Side-chain changes in a nanobody designed against a YbaK domain protein

The target is a YbaK/aminoacyl-tRNA synthetase-associated domain-containing protein from Nitriliruptoria.

Target sequence: MDPRFANTAAFCAEYGYTMGQSANCILVVAKTGPPAYSANLVQATRRLDVNRTVRRLMGVRKASFASPEETVEVTGMLTDGVTPFGLPDALPIHIDEPILDLDQVIVGGGSRALKILVDPEVFARMPGVKVVAELSRPGAA

Starting nanobody, numbered sequentially along the chain: QVQLVESGGGLVQPGRSLRLSCAASGYLIYKRIIAWYRQAPGKQRELVASISKGGTALYADSVKGRFTISRDNGKNTVYLQMNSLKPEDTAVYYCNVRFRDYWGQGTQVTVSS

Predicted structure:
Amino acid sequence: MDPRFANTAAFCAEYGYTMGQSANCILVVAKTGPPAYSANLVQATRRLDVNRTVRRLMGVRKASFASPEETVEVTGMLTDGVTPFGLPDALPIHIDEPILDLDQVIVGGGSRALKILVDPEVFARMPGVKVVAELSRPGAA
Amino acid sequence: QVQLVESGGGLVQPGRSLRLSCAASGYLIYKRIIAWYRQAPGKQRELVASISKGGTALYADSVKGRFTISRDNGKNTVYLQMNSLKPEDTAVYYCNVRFRDYWGQGTQVTVSS
């Protein structure tokens, strides 16, 4: 993909998709307890609920977004290019339920220059994936 | 106009089973996530189960292993098989097109000795 379209909004505008058809894969790190990470897939129009839902799913008192450096170290990918495919086997993956309401979803391809268009039902069949009813909150309108 | 009609509720003894149905008209549900919610008196409405277009089901912890959601797209209908019913399952059960404001009128389920 042309690097000029690495921005999700620019990609959607150029290729005729809506922002609600795009999802970000976001790494979260536990700030209490043993070191632990999770990958969280949410639509670009929504906000990941780190302080309630992800924290509870990880079983910790405090969690936050992983830094860009942590993201590269854990996944081998830059923050705005993370893909749910090919992540480390031990890394839990959470998927926000509304994504399964899409016919197709746009996700990162493992680099900032690559997007993948896929039927989101494939994520539900991947080992280590958990579909979560309220992983996100509505974004700013 | 969109209508969702729930049926199959009733009064049953603990440990028994019920099968709820949600028949949709005026709206094809085959590409949508369909959900069952329930509301007991004095409590907030809670998600019980949902099923995606591809058959991926999600359950509340309180019903996992006892309830099964399924869909028959040819009949434009979703089901909730409710096994090993407990008094705590007593509620009005609602069918909903997830993330849309399409709700049924509800069907009462009462589990009592």

All structures and effects on binding described here are computed from a model of the interface, and none is measured.

The first variant changes the binder's Arg32 to Lys in CDR1 and Leu58 to Val in CDR2. It is predicted to bind worse than the starting design, which remains the incumbent, the best design so far. Arg32 forms a salt bridge with the target's Asp101, and Leu58 lies against the target's Val131, Val132 and Ala133. Lysine keeps the charge but lacks arginine's broad hydrogen-bonding group, while valine has less reach than leucine. Either could matter, but the variant has no reliable placement on the target from which to judge.

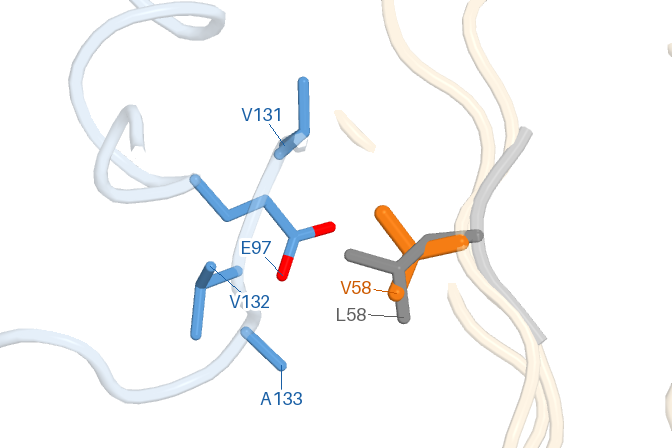
Leu58 to Val near the target's Glu97, Val131, Val132 and Ala133, with the old side chain gray, the new one orange and target residues blue. Throughout, dashed lines are the polar contacts of just the one model drawn; the text follows the consensus of the predictions, so the two can differ.

Changing Ser50 to Asp in CDR2 and Arg98 to Met in CDR3 yields a binder expected to grip far less firmly than the incumbent. Both original residues engage the target's Glu97, the serine by a hydrogen bond and the arginine by a salt bridge. The model cannot place the variant with confidence. Plausibly, removing a positive charge and adding a negative one makes the binder inhospitable to this glutamate.

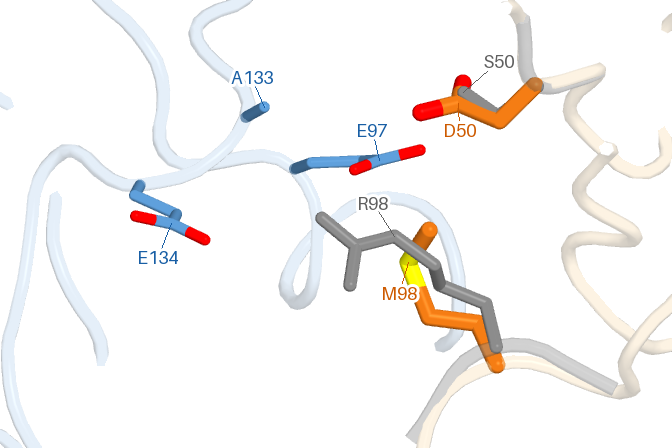
Ser50 to Asp and Arg98 to Met, laid onto the earlier design's pose beside the target's Glu97, Ala133 and Glu134.

According to the model, Leu58 to Phe together with Arg98 to Leu greatly decreases binding. An aromatic ring replaces the leucine that rests on the target's Val131 to Ala133, and a hydrocarbon replaces the charged partner of the target's Glu97. No dependable arrangement of the complex emerges, and the two effects cannot be separated here.

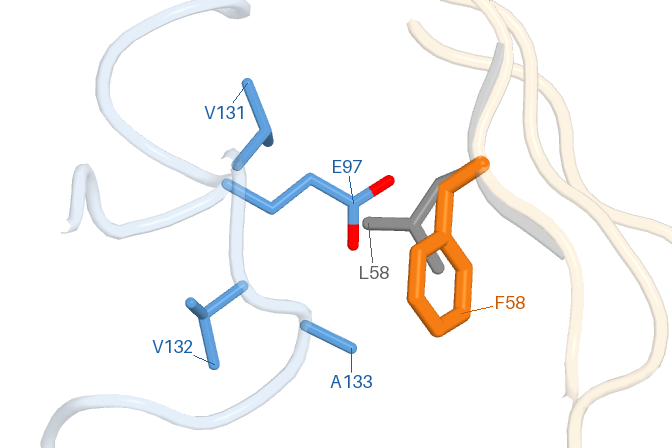
Leu58 to Phe, laid onto the earlier design's pose beside the target's Glu97, Val131, Val132 and Ala133.

With Arg98 to Leu alone, engagement with the target likely fades sharply. The binding geometry is again uncertain. This change is thus sufficient for a large predicted loss, so the preceding variant says little about phenylalanine at position 58. Leucine offers nothing to the carboxylate of the target's Glu97, and the missing salt bridge is the natural explanation.

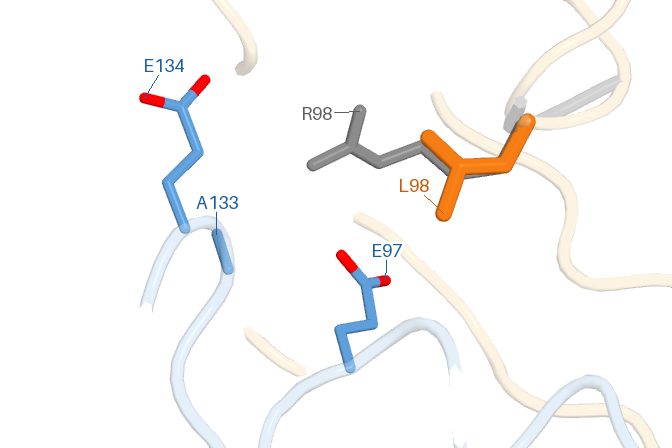
Arg98 to Leu, laid onto the earlier design's pose beside the target's Glu97, Ala133 and Glu134.

The next variant, Phe99 to Trp with Arg100 to Leu in CDR3, is predicted to bind worse than the incumbent. Phe99 rests on the target's Glu97 and Pro98, whereas the larger tryptophan keeps only the proline. The leucine makes no lasting contact in place of the salt bridge from Arg100 to the target's Asp101. Elsewhere, the binder's Lys31 loses its salt bridge to the target's Asp103. Poorer packing, lost charge pairing or both may be responsible.

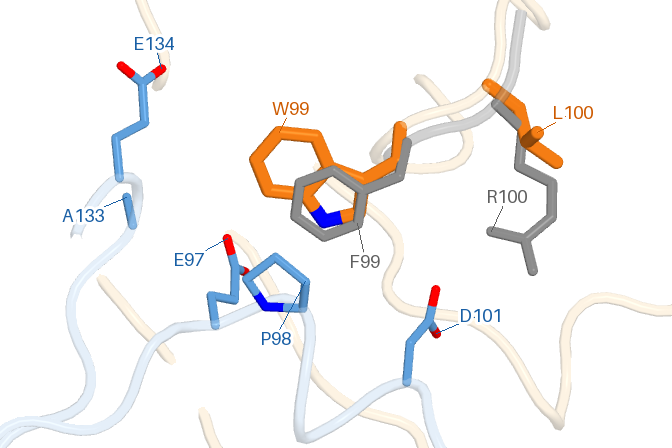
Phe99 to Trp and Arg100 to Leu near the target's Glu97, Pro98, Asp101, Ala133 and Glu134.

Arg98 to Asn yields a binder whose computed grip is much weaker than the incumbent's. Its position on the target is unresolved. Asparagine can donate hydrogen bonds, but it is short and neutral, which suggests that polarity alone cannot replace arginine's reach and charge opposite the target's Glu97.

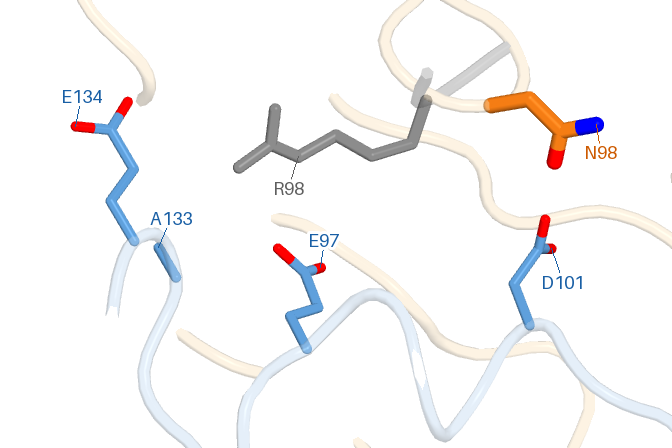
Arg98 to Asn, laid onto the earlier design's pose beside the target's Glu97, Asp101, Ala133 and Glu134.

In the model, Leu58 to Tyr combined with Arg98 to Asp lowers binding severely. The complex has no trustworthy geometry. Aspartate reverses the charge facing the target's Glu97, presumably turning attraction into repulsion. Since the other replacements of Arg98 fare similarly, the fit of tyrosine against the target's Val131 to Ala133 remains an open question.

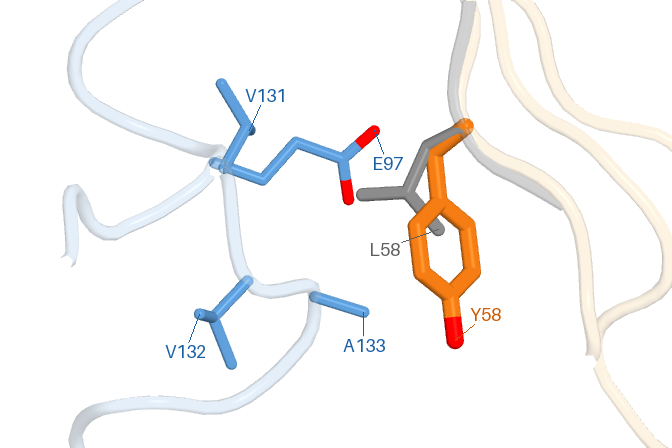
Leu58 to Tyr, laid onto the earlier design's pose beside the target's Glu97, Val131, Val132 and Ala133.

With Ile34 to Met in CDR1 and Arg100 to Lys in CDR3, engagement likely strengthens, and this variant becomes the incumbent. Residue 34 has no persistent target contact in either form, and the lysine gives up the salt bridge that Arg100 makes with the target's Asp101. The contacts do not explain the gain, and neither change can be credited alone. The result does suggest that this salt bridge, unlike that of Arg98, is dispensable.

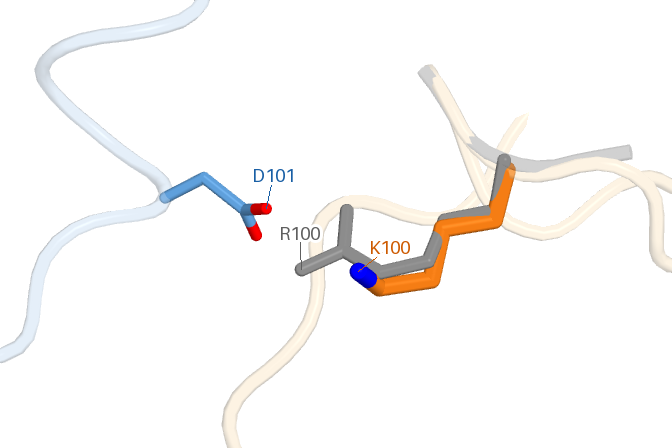
Arg100 to Lys near the target's Asp101.

The variant that adds Ser50 to Lys and Phe99 to Tyr is predicted to bind far worse than the new incumbent. Ser50 hydrogen-bonds to the target's Glu97, and Phe99 covers that residue and the target's Pro98. A lysine might seem a good partner for glutamate, but it needs much more room than serine, and tyrosine adds a hydroxyl that must also be accommodated. Crowding is a possible cause, though the model finds no convincing placement to confirm it.

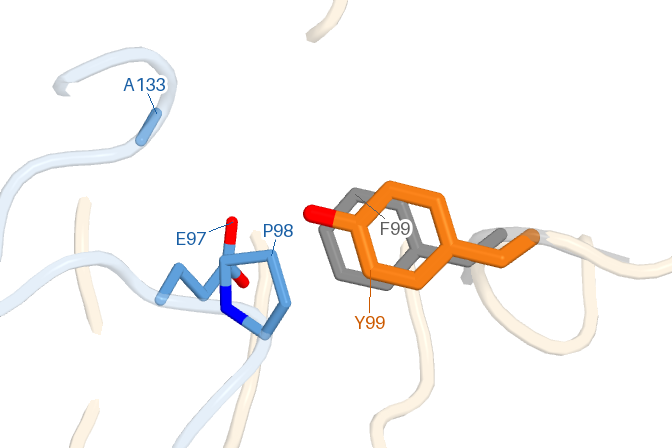
Phe99 to Tyr, laid onto the earlier design's pose beside the target's Glu97, Pro98 and Ala133.

Ile33 to Tyr in CDR1 with Gly54 to Ala in CDR2 yields a binder expected to hold the target much less firmly. Ile33 nestles against the target's Glu97, Leu100 and Asp101 and forms a backbone hydrogen bond to the last of these. The backbone of Gly54 bonds to the target's Glu121. Both changes add bulk where the main chain comes close to the target, and either might disturb that approach. The variant's own contacts cannot be established.

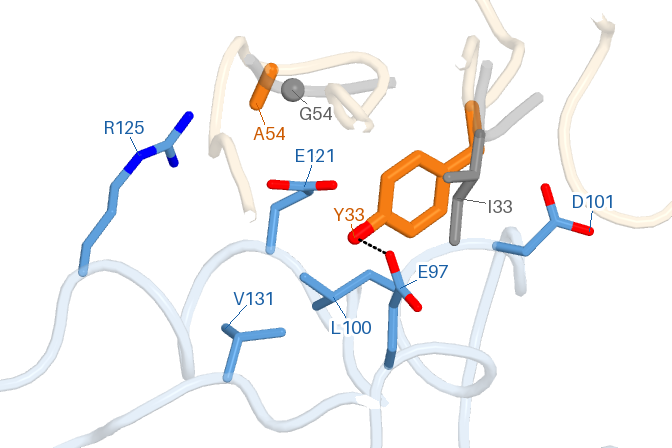
Ile33 to Tyr and Gly54 to Ala near the target's Glu97, Leu100, Asp101, Glu121, Arg125 and Val131.

According to the model, Arg98 to Leu, now made in the incumbent carrying Met34 and Lys100, greatly reduces binding. Here the arginine both lies against the target's Glu97 and pairs with its charge, and the leucine variant again lacks a well-defined binding mode. The dependence on Arg98 evidently persists in this background.

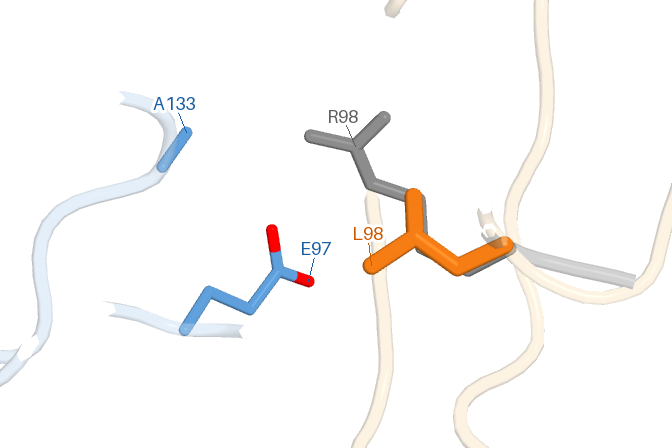
Arg98 to Leu, laid onto the earlier design's pose beside the target's Glu97 and Ala133.

With Thr56 to Tyr in CDR2, engagement likely intensifies, and the change is carried forward. Threonine touches the target's Leu100 and Ala124 and hydrogen-bonds to its Glu121. Tyrosine gives up Leu100 and Glu121 but keeps Ala124, extends onto Val131 and forms a hydrogen bond to that residue's backbone. The gain belongs to this single change, and probably arises because a broad ring with a polar tip suits a nonpolar patch bordered by accessible main chain.

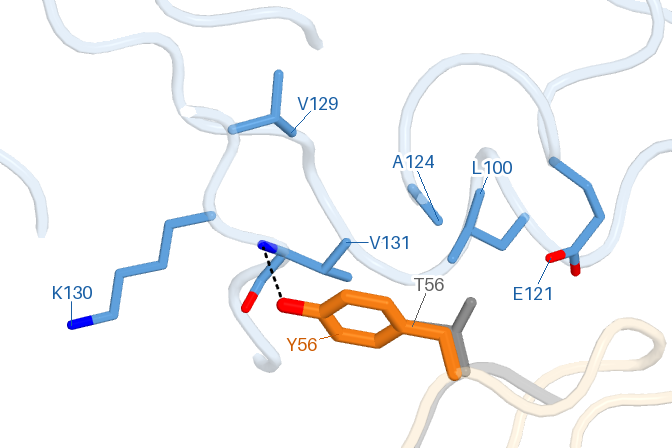
Thr56 to Tyr near the target's Leu100, Glu121, Ala124, Val129, Lys130 and Val131.

The variant with Leu28 to Thr and Tyr30 to Ser in CDR1 is predicted to bind better, and it becomes the incumbent. Neither position contacts the target consistently, before or after, and the binder's Lys31 loses its salt bridge to the target's Asp103. Smaller polar residues may alter how the loop sits, but the contacts offer no explanation for the improvement.

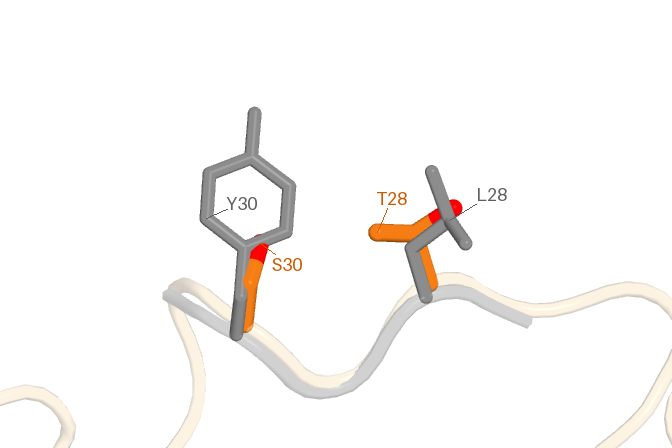
Leu28 to Thr and Tyr30 to Ser, with no target residue close enough to be drawn.

Gly54 to Lys with Phe99 to Trp yields a binder whose modelled grip is far weaker than the incumbent's. Lys54 keeps the backbone bond to the target's Glu121, leans on that residue and forms a salt bridge with the target's Asp119, while the binder's Lys53 gains one with Glu121. Trp99, however, leaves the target's Glu97 and lies on Pro98 and Ala133. The binder's Arg98 also stops packing against Glu97, and its Arg32 loses the salt bridge it has by now formed with the target's Asp103. The new charge pairs apparently cannot offset these losses.

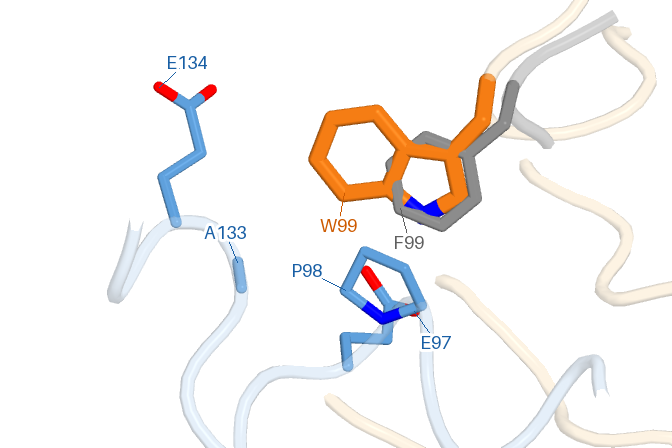
Phe99 to Trp near the target's Glu97, Pro98, Ala133 and Glu134.

In the model, Gly55 to Asp in CDR2 with Phe99 to Ile decreases binding by a large margin. Gly55 only grazes the target's Glu121, and aspartate brings a like charge to the area without making a stable contact. Ile99 touches the target's Pro98 and Asp101 but not Glu97. The binder's Arg98 gains a hydrogen bond to the backbone of the target's Ala133 yet no longer packs on Glu97, and Arg32 again loses the target's Asp103. The resemblance to the preceding variant suggests that Phe99 helps organize this region, although it is never changed alone.

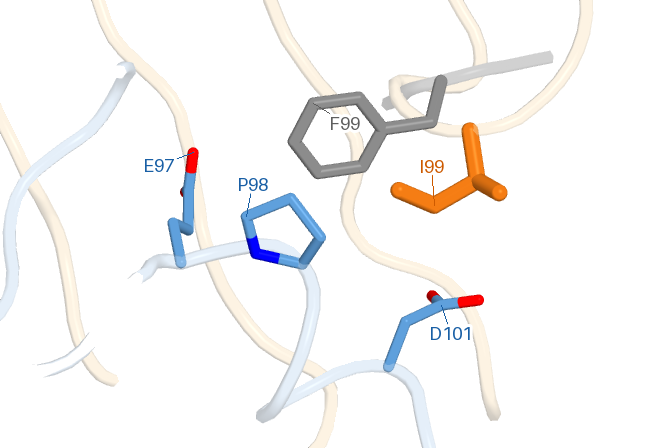
Phe99 to Ile near the target's Glu97, Pro98 and Asp101.

With Lys31 to Tyr in CDR1, engagement likely weakens, and the incumbent stands. Both side chains merely brush the target's Asp101 and Asp103, so direct contacts do not account for the difference. A positive charge near these aspartates may help even without a salt bridge.

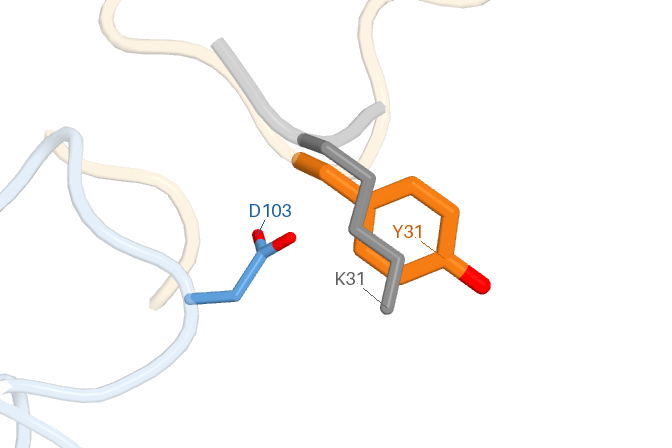
Lys31 to Tyr near the target's Asp103.

The best design overall carries Leu28 to Thr, Tyr30 to Ser, Ile34 to Met, Thr56 to Tyr and Arg100 to Lys. It is predicted to bind far better than the starting design, with a confidently modelled interface.

Final sequence: QVQLVESGGGLVQPGRSLRLSCAASGYTISKRIMAWYRQAPGKQRELVASISKGGYALYADSVKGRFTISRDNGKNTVYLQMNSLKPEDTAVYYCNVRFKDYWGQGTQVTVSS

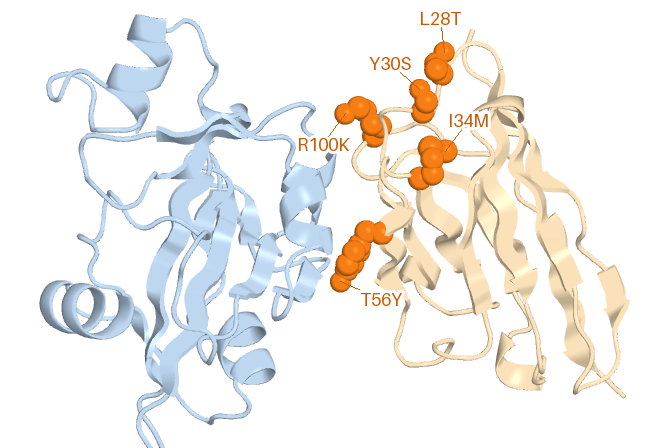
The whole final complex, with the target pale blue, the binder pale orange and the side chains that differ from the start as orange spheres.

The predictions favor a binder that meets this acidic surface with well-placed positive charges and closely fitted nonpolar groups. The target's Glu97 is central, receiving a salt bridge from Arg98, a hydrogen bond from Ser50 and packing from Ile33, Leu58 and Phe99. The case for arginine at 98 is the strongest, since leucine or asparagine alone causes a large predicted loss. A small hydroxyl at 50, aliphatic side chains at 33 and 58 and phenylalanine at 99 are also favored, though their alternatives appear only in paired changes.

Around this center, the binder's Arg32 pairs with the target's Asp103 and Lys53 with its Asp119, while Ser52 and the backbones of Lys53 and Gly54 hydrogen-bond to its Glu121. Tyrosine is preferred to threonine at 56, where it covers the target's Ala124 and Val131, although its hydrogen bond does not persist in the final model. Lysine is preferred to tyrosine at 31. The predictions argue against removing the charge at 98 and, more tentatively, against introducing acidic residues near the target's glutamates, enlarging residues 33, 50 or 54, or pulling residue 99 away from the target's Glu97.